# A minibinder for N-(5'-phosphoribosyl)anthranilate isomerase

The target was N-(5'-phosphoribosyl)anthranilate isomerase from Gammaproteobacteria, an enzyme of tryptophan biosynthesis.

Target sequence, possibly a single domain: MMPLVKICGLTDRISVMVAVDAGADAIGFVFAESVRRVSAQHAAGISAHVPQRVKKVAVMMHPSNDEWQKVRTSFQPDVLQTDLADFDYLEVPEGIEKWPVMREGAMPAGDALPEIFVYEGRASGSGETVNWQLAAQLAKRGKMILAGGLSIANVPAAIKQVAPFGVDVSSGVESAPGKKESTRIQAFINAVRAAGSAIEEEKV

Starting binder, 76 residues: MKLTPDTTPAEVREAVNELIRVLQRALGQRVEDSRTMLRGNDLTAEDLKHLARYLGDRFGLADDPEFAAMWREYVR

A model of the two together, with the target as the first chain:
Amino acid sequence: MMPLVKICGLTDRISVMVAVDAGADAIGFVFAESVRRVSAQHAAGISAHVPQRVKKVAVMMHPSNDEWQKVRTSFQPDVLQTDLADFDYLEVPEGIEKWPVMREGAMPAGDALPEIFVYEGRASGSGETVNWQLAAQLAKRGKMILAGGLSIANVPAAIKQVAPFGVDVSSGVESAPGKKESTRIQAFINAVRAAGSAIEEEKV
Amino acid sequence: MKLTPDTTPAEVREAVNELIRVLQRALGQRVEDSRTMLRGNDLTAEDLKHLARYLGDRFGLADDPEFAAMWREYVR
């Protein structure tokens, strides 16, 4: 199965257009404190005319319900990505997908995993990879979007070893913190597609 | 059309329309998403030049006579 590809931390119109053209399945905008932070109005503007096949993801960190509702109404995302526990108090309409973030070393008790989840390290945006052997075991139990420290160089190995439902990249396609580079976005997506195709051919 | 910081918004829109026409002829449905976004956005001359170079490289249009002629006009 071909992994979902998410390009996250987009701040400008050109990078959004390049991500869509290159074949991203999801594009992420950060509304939490970050060098990649954008306003909901800016995110709405630069993601105008994005085709419906591409999911627009609101990435938040411990928002109040009021903060979430302001982003929801102004940006109109397809997906809310925030920490798992935040969904206990946030009002998320039926038409918006929930992508809870689960962090390495902070797994919930018992065997219950969300149907779909973003798996990353202890601190968002740190650039560190998670333990891929553990990630591989978790990816068998649910639809994991693997995040944290992915790059053009390492994403083929991550896909082969973890077999995730999707991959998420932010700094790995930047020339500097918060500054996306068009050629790296294209190369990352190409690397994901090539790795996914190679795995499908091995199963024949 | 030469694309500079002095290129007016109306002139940029004319250049966008020409790029869309060339892409449509050369690539058809393969660039429908890009054509839609180009049509729907207010781009600067610099943005258009960046995107044209990106798309030319992405789809191998260096050898397409119309694209090459258009690109030469953009950067002259």

The target's site combined nonpolar helical residues (I14, M17, V18, V20), their charged neighbours R13 and D21, a loop carrying H49, P51 and R53, and a helix bearing S182 and Q186. The binder faced it with helices 2 and 3 and their connecting loop.

All structures and outcomes here were computed, not measured. Each mutant was built on the current lead and compared with it. Below, residues belong to the binder unless assigned to the target.

## The two helices and their connecting loop

Mutant 1 combined D to L at position 33 with N to Y at position 41. Predicted affinity rose, and both were carried forward. L33 rested against target D21, giving up aspartate's contact with target P51 and salt bridge to target R53. Whereas N41 had reached only target R13, Y41 lay against target R13, M17, I46 and H49 and hydrogen-bonded to the target's I46 backbone. The ring's broader reach was a plausible explanation, though the replacements were not separated here.

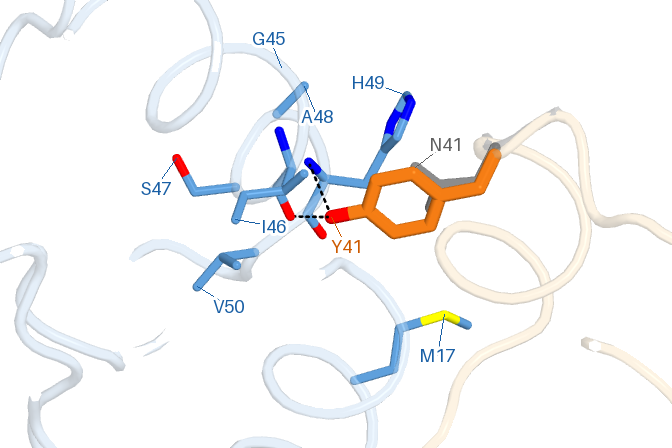
N to Y at position 41, with the old side chain gray, the new one orange, and target residues including M17, I46 and H49 blue. These views use one predicted model apiece and draw its polar contacts as dashes; the text counts only contacts that most of the models share.

Mutant 2 paired D to E at position 47 with F to H at position 59. It ranked higher and became the current lead. E47 kept aspartate's salt bridge to target R13 and contact with target I14. H59 grazed target D21, while phenylalanine had made no lasting contact. These small differences did not explain the gain.

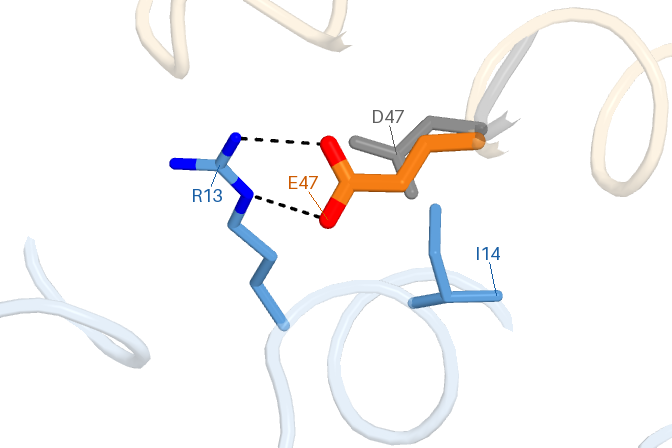
D to E at position 47, beside target R13 and I14.

Mutant 3 made the replacement L to D at position 33, and computed binding went up, so the aspartate was kept. Leucine's contacts with target M17 and D21 gave way to the original ones with target P51 and R53, while S34 and H59 gained hydrogen bonds to target D21. An acid probably suited the nearby positive arginine better than a hydrocarbon did.

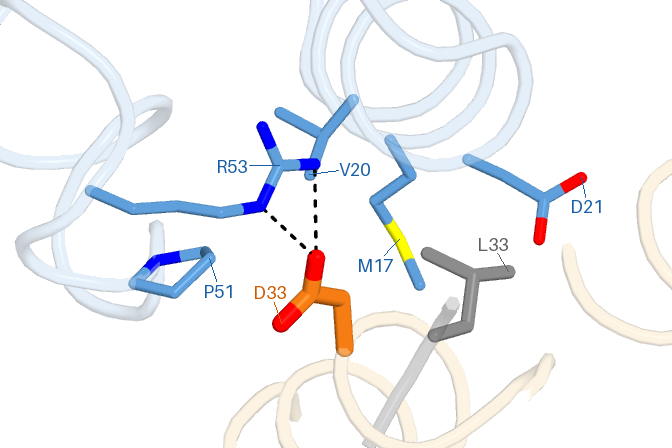
L to D at position 33, with target M17, D21, P51 and R53.

Mutant 4 introduced T to Y at position 44. It ranked far lower and was dropped. This loop threonine had only brushed target R13, and the mutant could not be placed reliably on the target. A bulky ring may have disturbed the loop, but no contacts were available to show this.

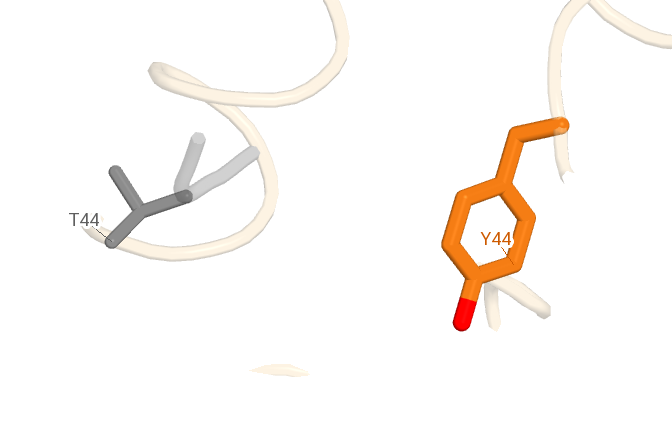
T to Y at position 44, with the mutant laid onto the earlier design's pose.

## Facing target R53 and D21

Mutant 5 carried D to S at position 33. Predicted affinity held steady, and the current lead stayed. Serine lost the contact with target P51 but exchanged the salt bridge to target R53 for a hydrogen bond, suggesting that a neutral polar partner could suffice.

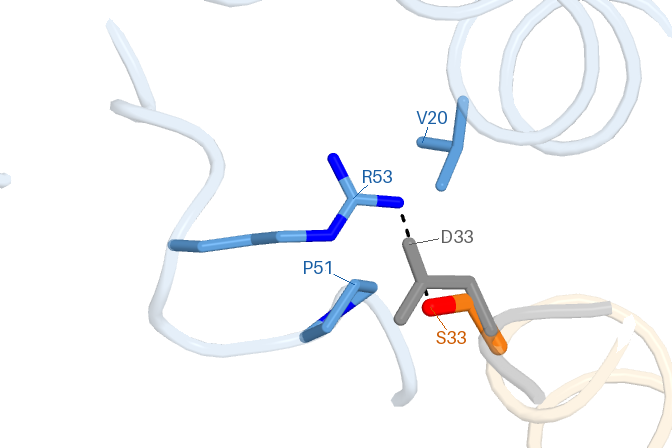
D to S at position 33, near target V20, P51 and R53.

With D to V at position 33, mutant 6 had weaker predicted binding and was set aside. Valine merely skimmed target V20, P51 and R53. The salt bridge disappeared, as did the hydrogen bond from H59 to target D21. Like leucine, valine offered the arginine no polar group, a likely reason both trailed aspartate.

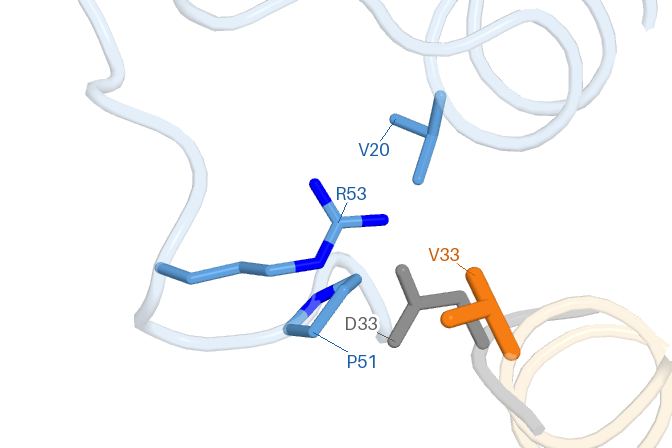
D to V at position 33, near target V20, P51 and R53.

Mutant 7 joined S to K at position 34 with R to H at position 58. It ranked about the same, and neither was kept. K34 formed a salt bridge to target D21 where serine had made a hydrogen bond. H58 retained arginine's contact with target Q186 and added target A22. Meanwhile M37 lost target P51 and L38 lost target M17, so gains and losses may have cancelled.

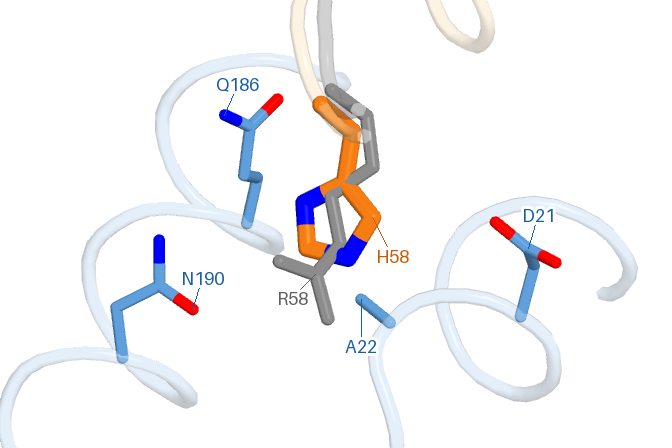
R to H at position 58, with target D21, A22, Q186 and N190.

In mutant 8, V to F at position 31 and H to Y at position 59 left computed binding about level, and the current lead stood. V31 had scarcely reached target D21, and F31 found no consistent partner. Y59 hydrogen-bonded to target D21 as histidine had, apparently filling the same role while also leaning against it.

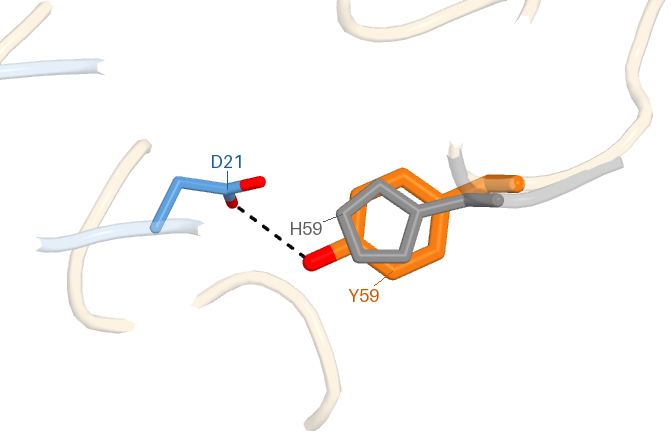
H to Y at position 59, beside target D21.

## Between target M17 and the H49 loop

Mutant 9 combined M to Q at position 37 with L to S at position 55. Predicted affinity fell sharply, and both were discarded. M37 had nestled against target M17, V20, V50 and P51, whereas Q37 only grazed target H49. S55 lost leucine's contact with target D21. Polar glutamine probably suited the greasy patch poorly, but either replacement could have caused the fall.

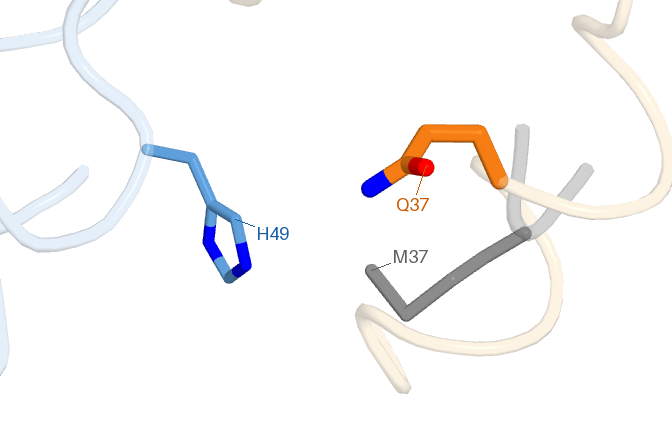
M to Q at position 37 near target H49, with the old binder laid onto the new pose.

Mutant 10 carried D to S at position 33 and G to A at position 40. It ranked far below the current lead. S33 no longer engaged target P51 or R53 and just brushed target D21. A40 kept glycine's backbone hydrogen bond to target H49 and also pressed against that residue, while M37 lost target P51 and Y41 lost its packing against target I46. Since serine alone had been tolerated, the added methyl group, by itself or together with serine, may have shifted the helix.

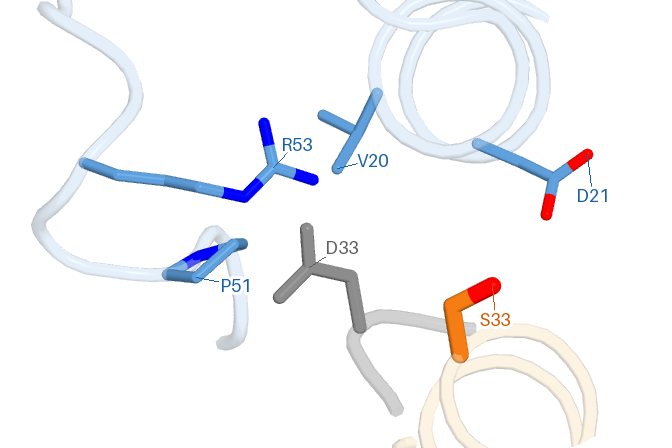
D to S at position 33, with target V20, D21, P51 and R53.

For mutant 11, Y to E at position 41, computed binding went down, so tyrosine stayed. Glutamate still touched target R13 and M17, making a salt bridge to the former and a hydrogen bond to target H49. However, tyrosine's interactions with target I46 vanished, along with the backbone hydrogen bond from D42 to target R13. Charge pairing apparently could not make up for the ring's fit.

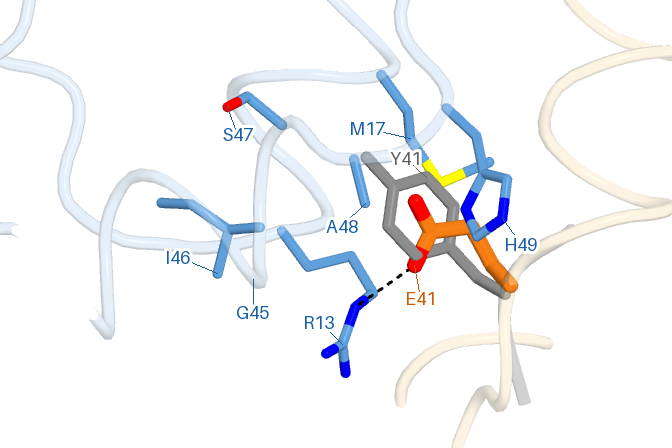
Y to E at position 41, among target R13, M17, I46 and H49.

Mutant 12 made the replacement M to F at position 37, which was expected to hurt greatly and was not kept. Phenylalanine still met target M17, V20 and V50, but traded target P51 for target H49. D33 also lost target P51, and both L38 and Y41 lost target M17. The rigid ring seemed to displace neighbours that flexible methionine accommodated.

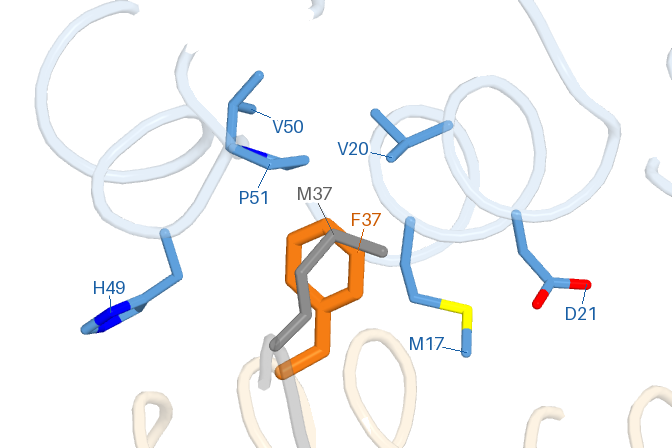
M to F at position 37, among target M17, V20, H49, V50 and P51.

## Helix 3 and the loop before it

Mutant 13, Y to L at position 54, ranked about level with the current lead and did not replace it. Tyrosine had covered target V18, D21 and Q186 and hydrogen-bonded to that aspartate. Leucine touched only target S182, and H50 lost its interactions with target I14 and S182. The contacts did not explain this tolerance.

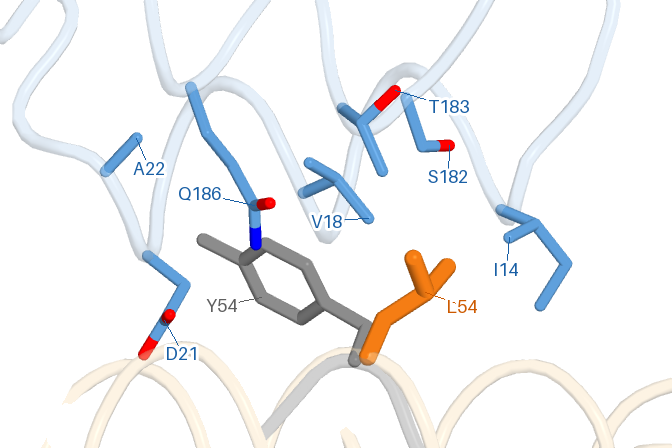
Y to L at position 54, with target V18, D21, S182 and Q186.

Mutant 14 paired Y to W at position 54 with R to L at position 58. Predicted binding was much weaker, and the pair was dropped. Both original residues had rested against target Q186, but the mutant yielded no trustworthy binding arrangement. Tryptophan's bulk or the loss of arginine's polarity might have been responsible.

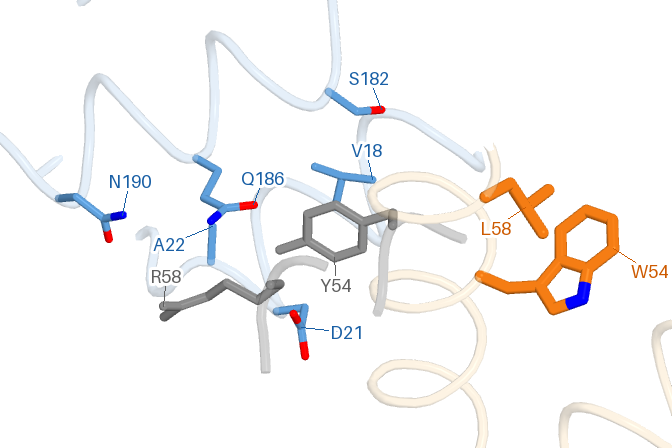
Y to W at position 54 and R to L at position 58, laid onto the earlier design's pose near target V18, D21 and Q186.

Mutant 15 combined L to V at position 43 with Y to F at position 54. Predicted affinity hardly moved, and neither was adopted. L43 had lightly touched target R13 and M17, and valine still brushed the arginine. F54 kept tyrosine's packing partners and added target S182, suggesting that the hydroxyl's hydrogen bond was dispensable.

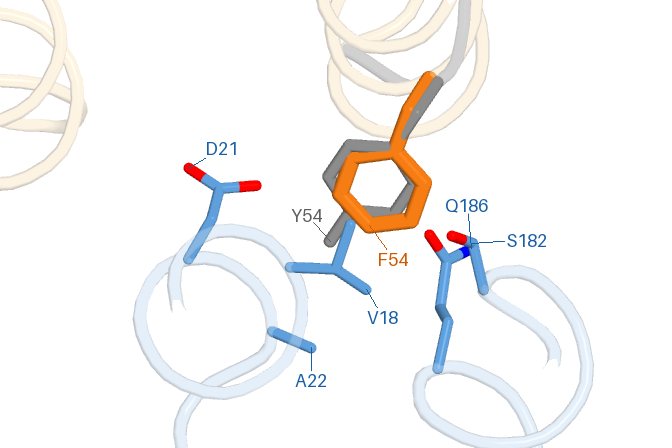
Y to F at position 54, with target V18, D21, S182 and Q186.

Mutant 16 combined L to A at position 43 with Y to L at position 54. Computed binding went down steeply, leaving the current lead in place. L54 again reached only target S182. A43 had no stable target contact, and Y41 came away from target I46 and H49. Because L54 alone had been tolerated, the likely cause was the shortened loop side chain, alone or in combination.

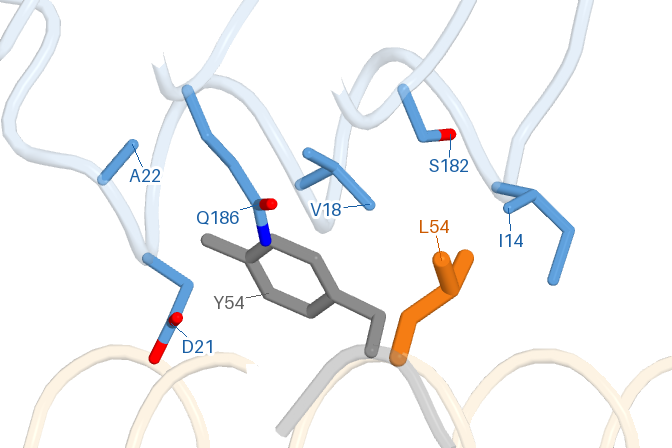
Y to L at position 54, near target I14, V18, D21, S182 and Q186.

Mutant 17 carried L to D at position 43 and ranked far lower, so leucine stayed. Aspartate lost leucine's faint target contacts. Although D42 gained a salt bridge to target R13, the hydrogen bonds from G40 to target H49 and from Y41 to target I46 disappeared. A sizeable nonpolar residue at position 43 probably braced the loop so that its neighbours could reach the target.

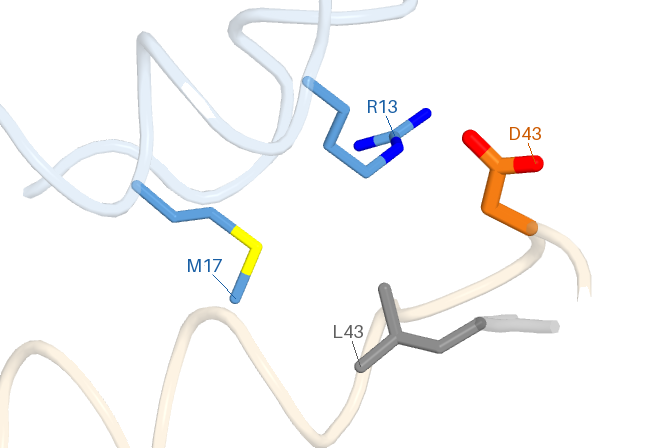
L to D at position 43, near target R13 and M17.

## What the target wanted from a binder

The best design was mutant 3, which ranked far above the start. It differed by N to Y at position 41, D to E at position 47 and F to H at position 59, and its interface was predicted with confidence.

Final sequence: MKLTPDTTPAEVREAVNELIRVLQRALGQRVEDSRTMLRGYDLTAEELKHLARYLGDRHGLADDPEFAAMWREYVR

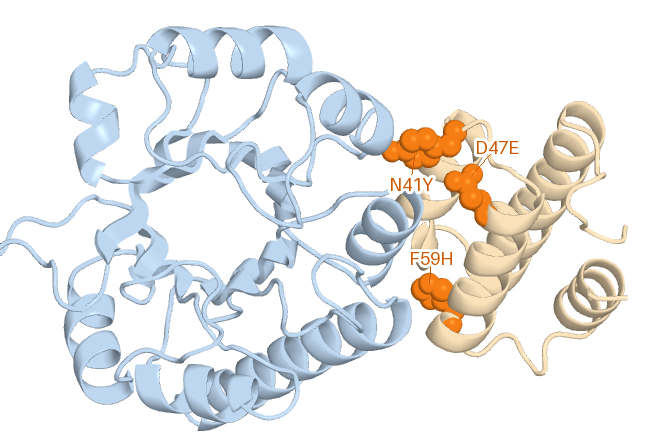
The final complex, with the target pale blue, the binder pale orange, and side chains that differ from the start as orange spheres.

The predictions favored flexible, nonpolar methionine at position 37 against target M17, V20, V50 and P51, and tyrosine at position 41 spanning the target's R13 helix and H49 loop. They preferred a polar partner for target R53 at position 33, either aspartate or serine, and leucine or valine at position 43, probably as loop support. E47, facing target R13, and H59, facing target D21, were favored as a pair. Position 54 accepted tyrosine, phenylalanine or leucine, and the polar alternatives tried at positions 34, 58 and 59 were tolerated.

The predictions disfavored leucine or valine at position 33, phenylalanine at 37, acids at 41 or 43, and tyrosine at 44. They also strongly disfavored Q37 with S55, A40 with S33, A43 with L54, and W54 with L58, although those warnings applied to the pairs.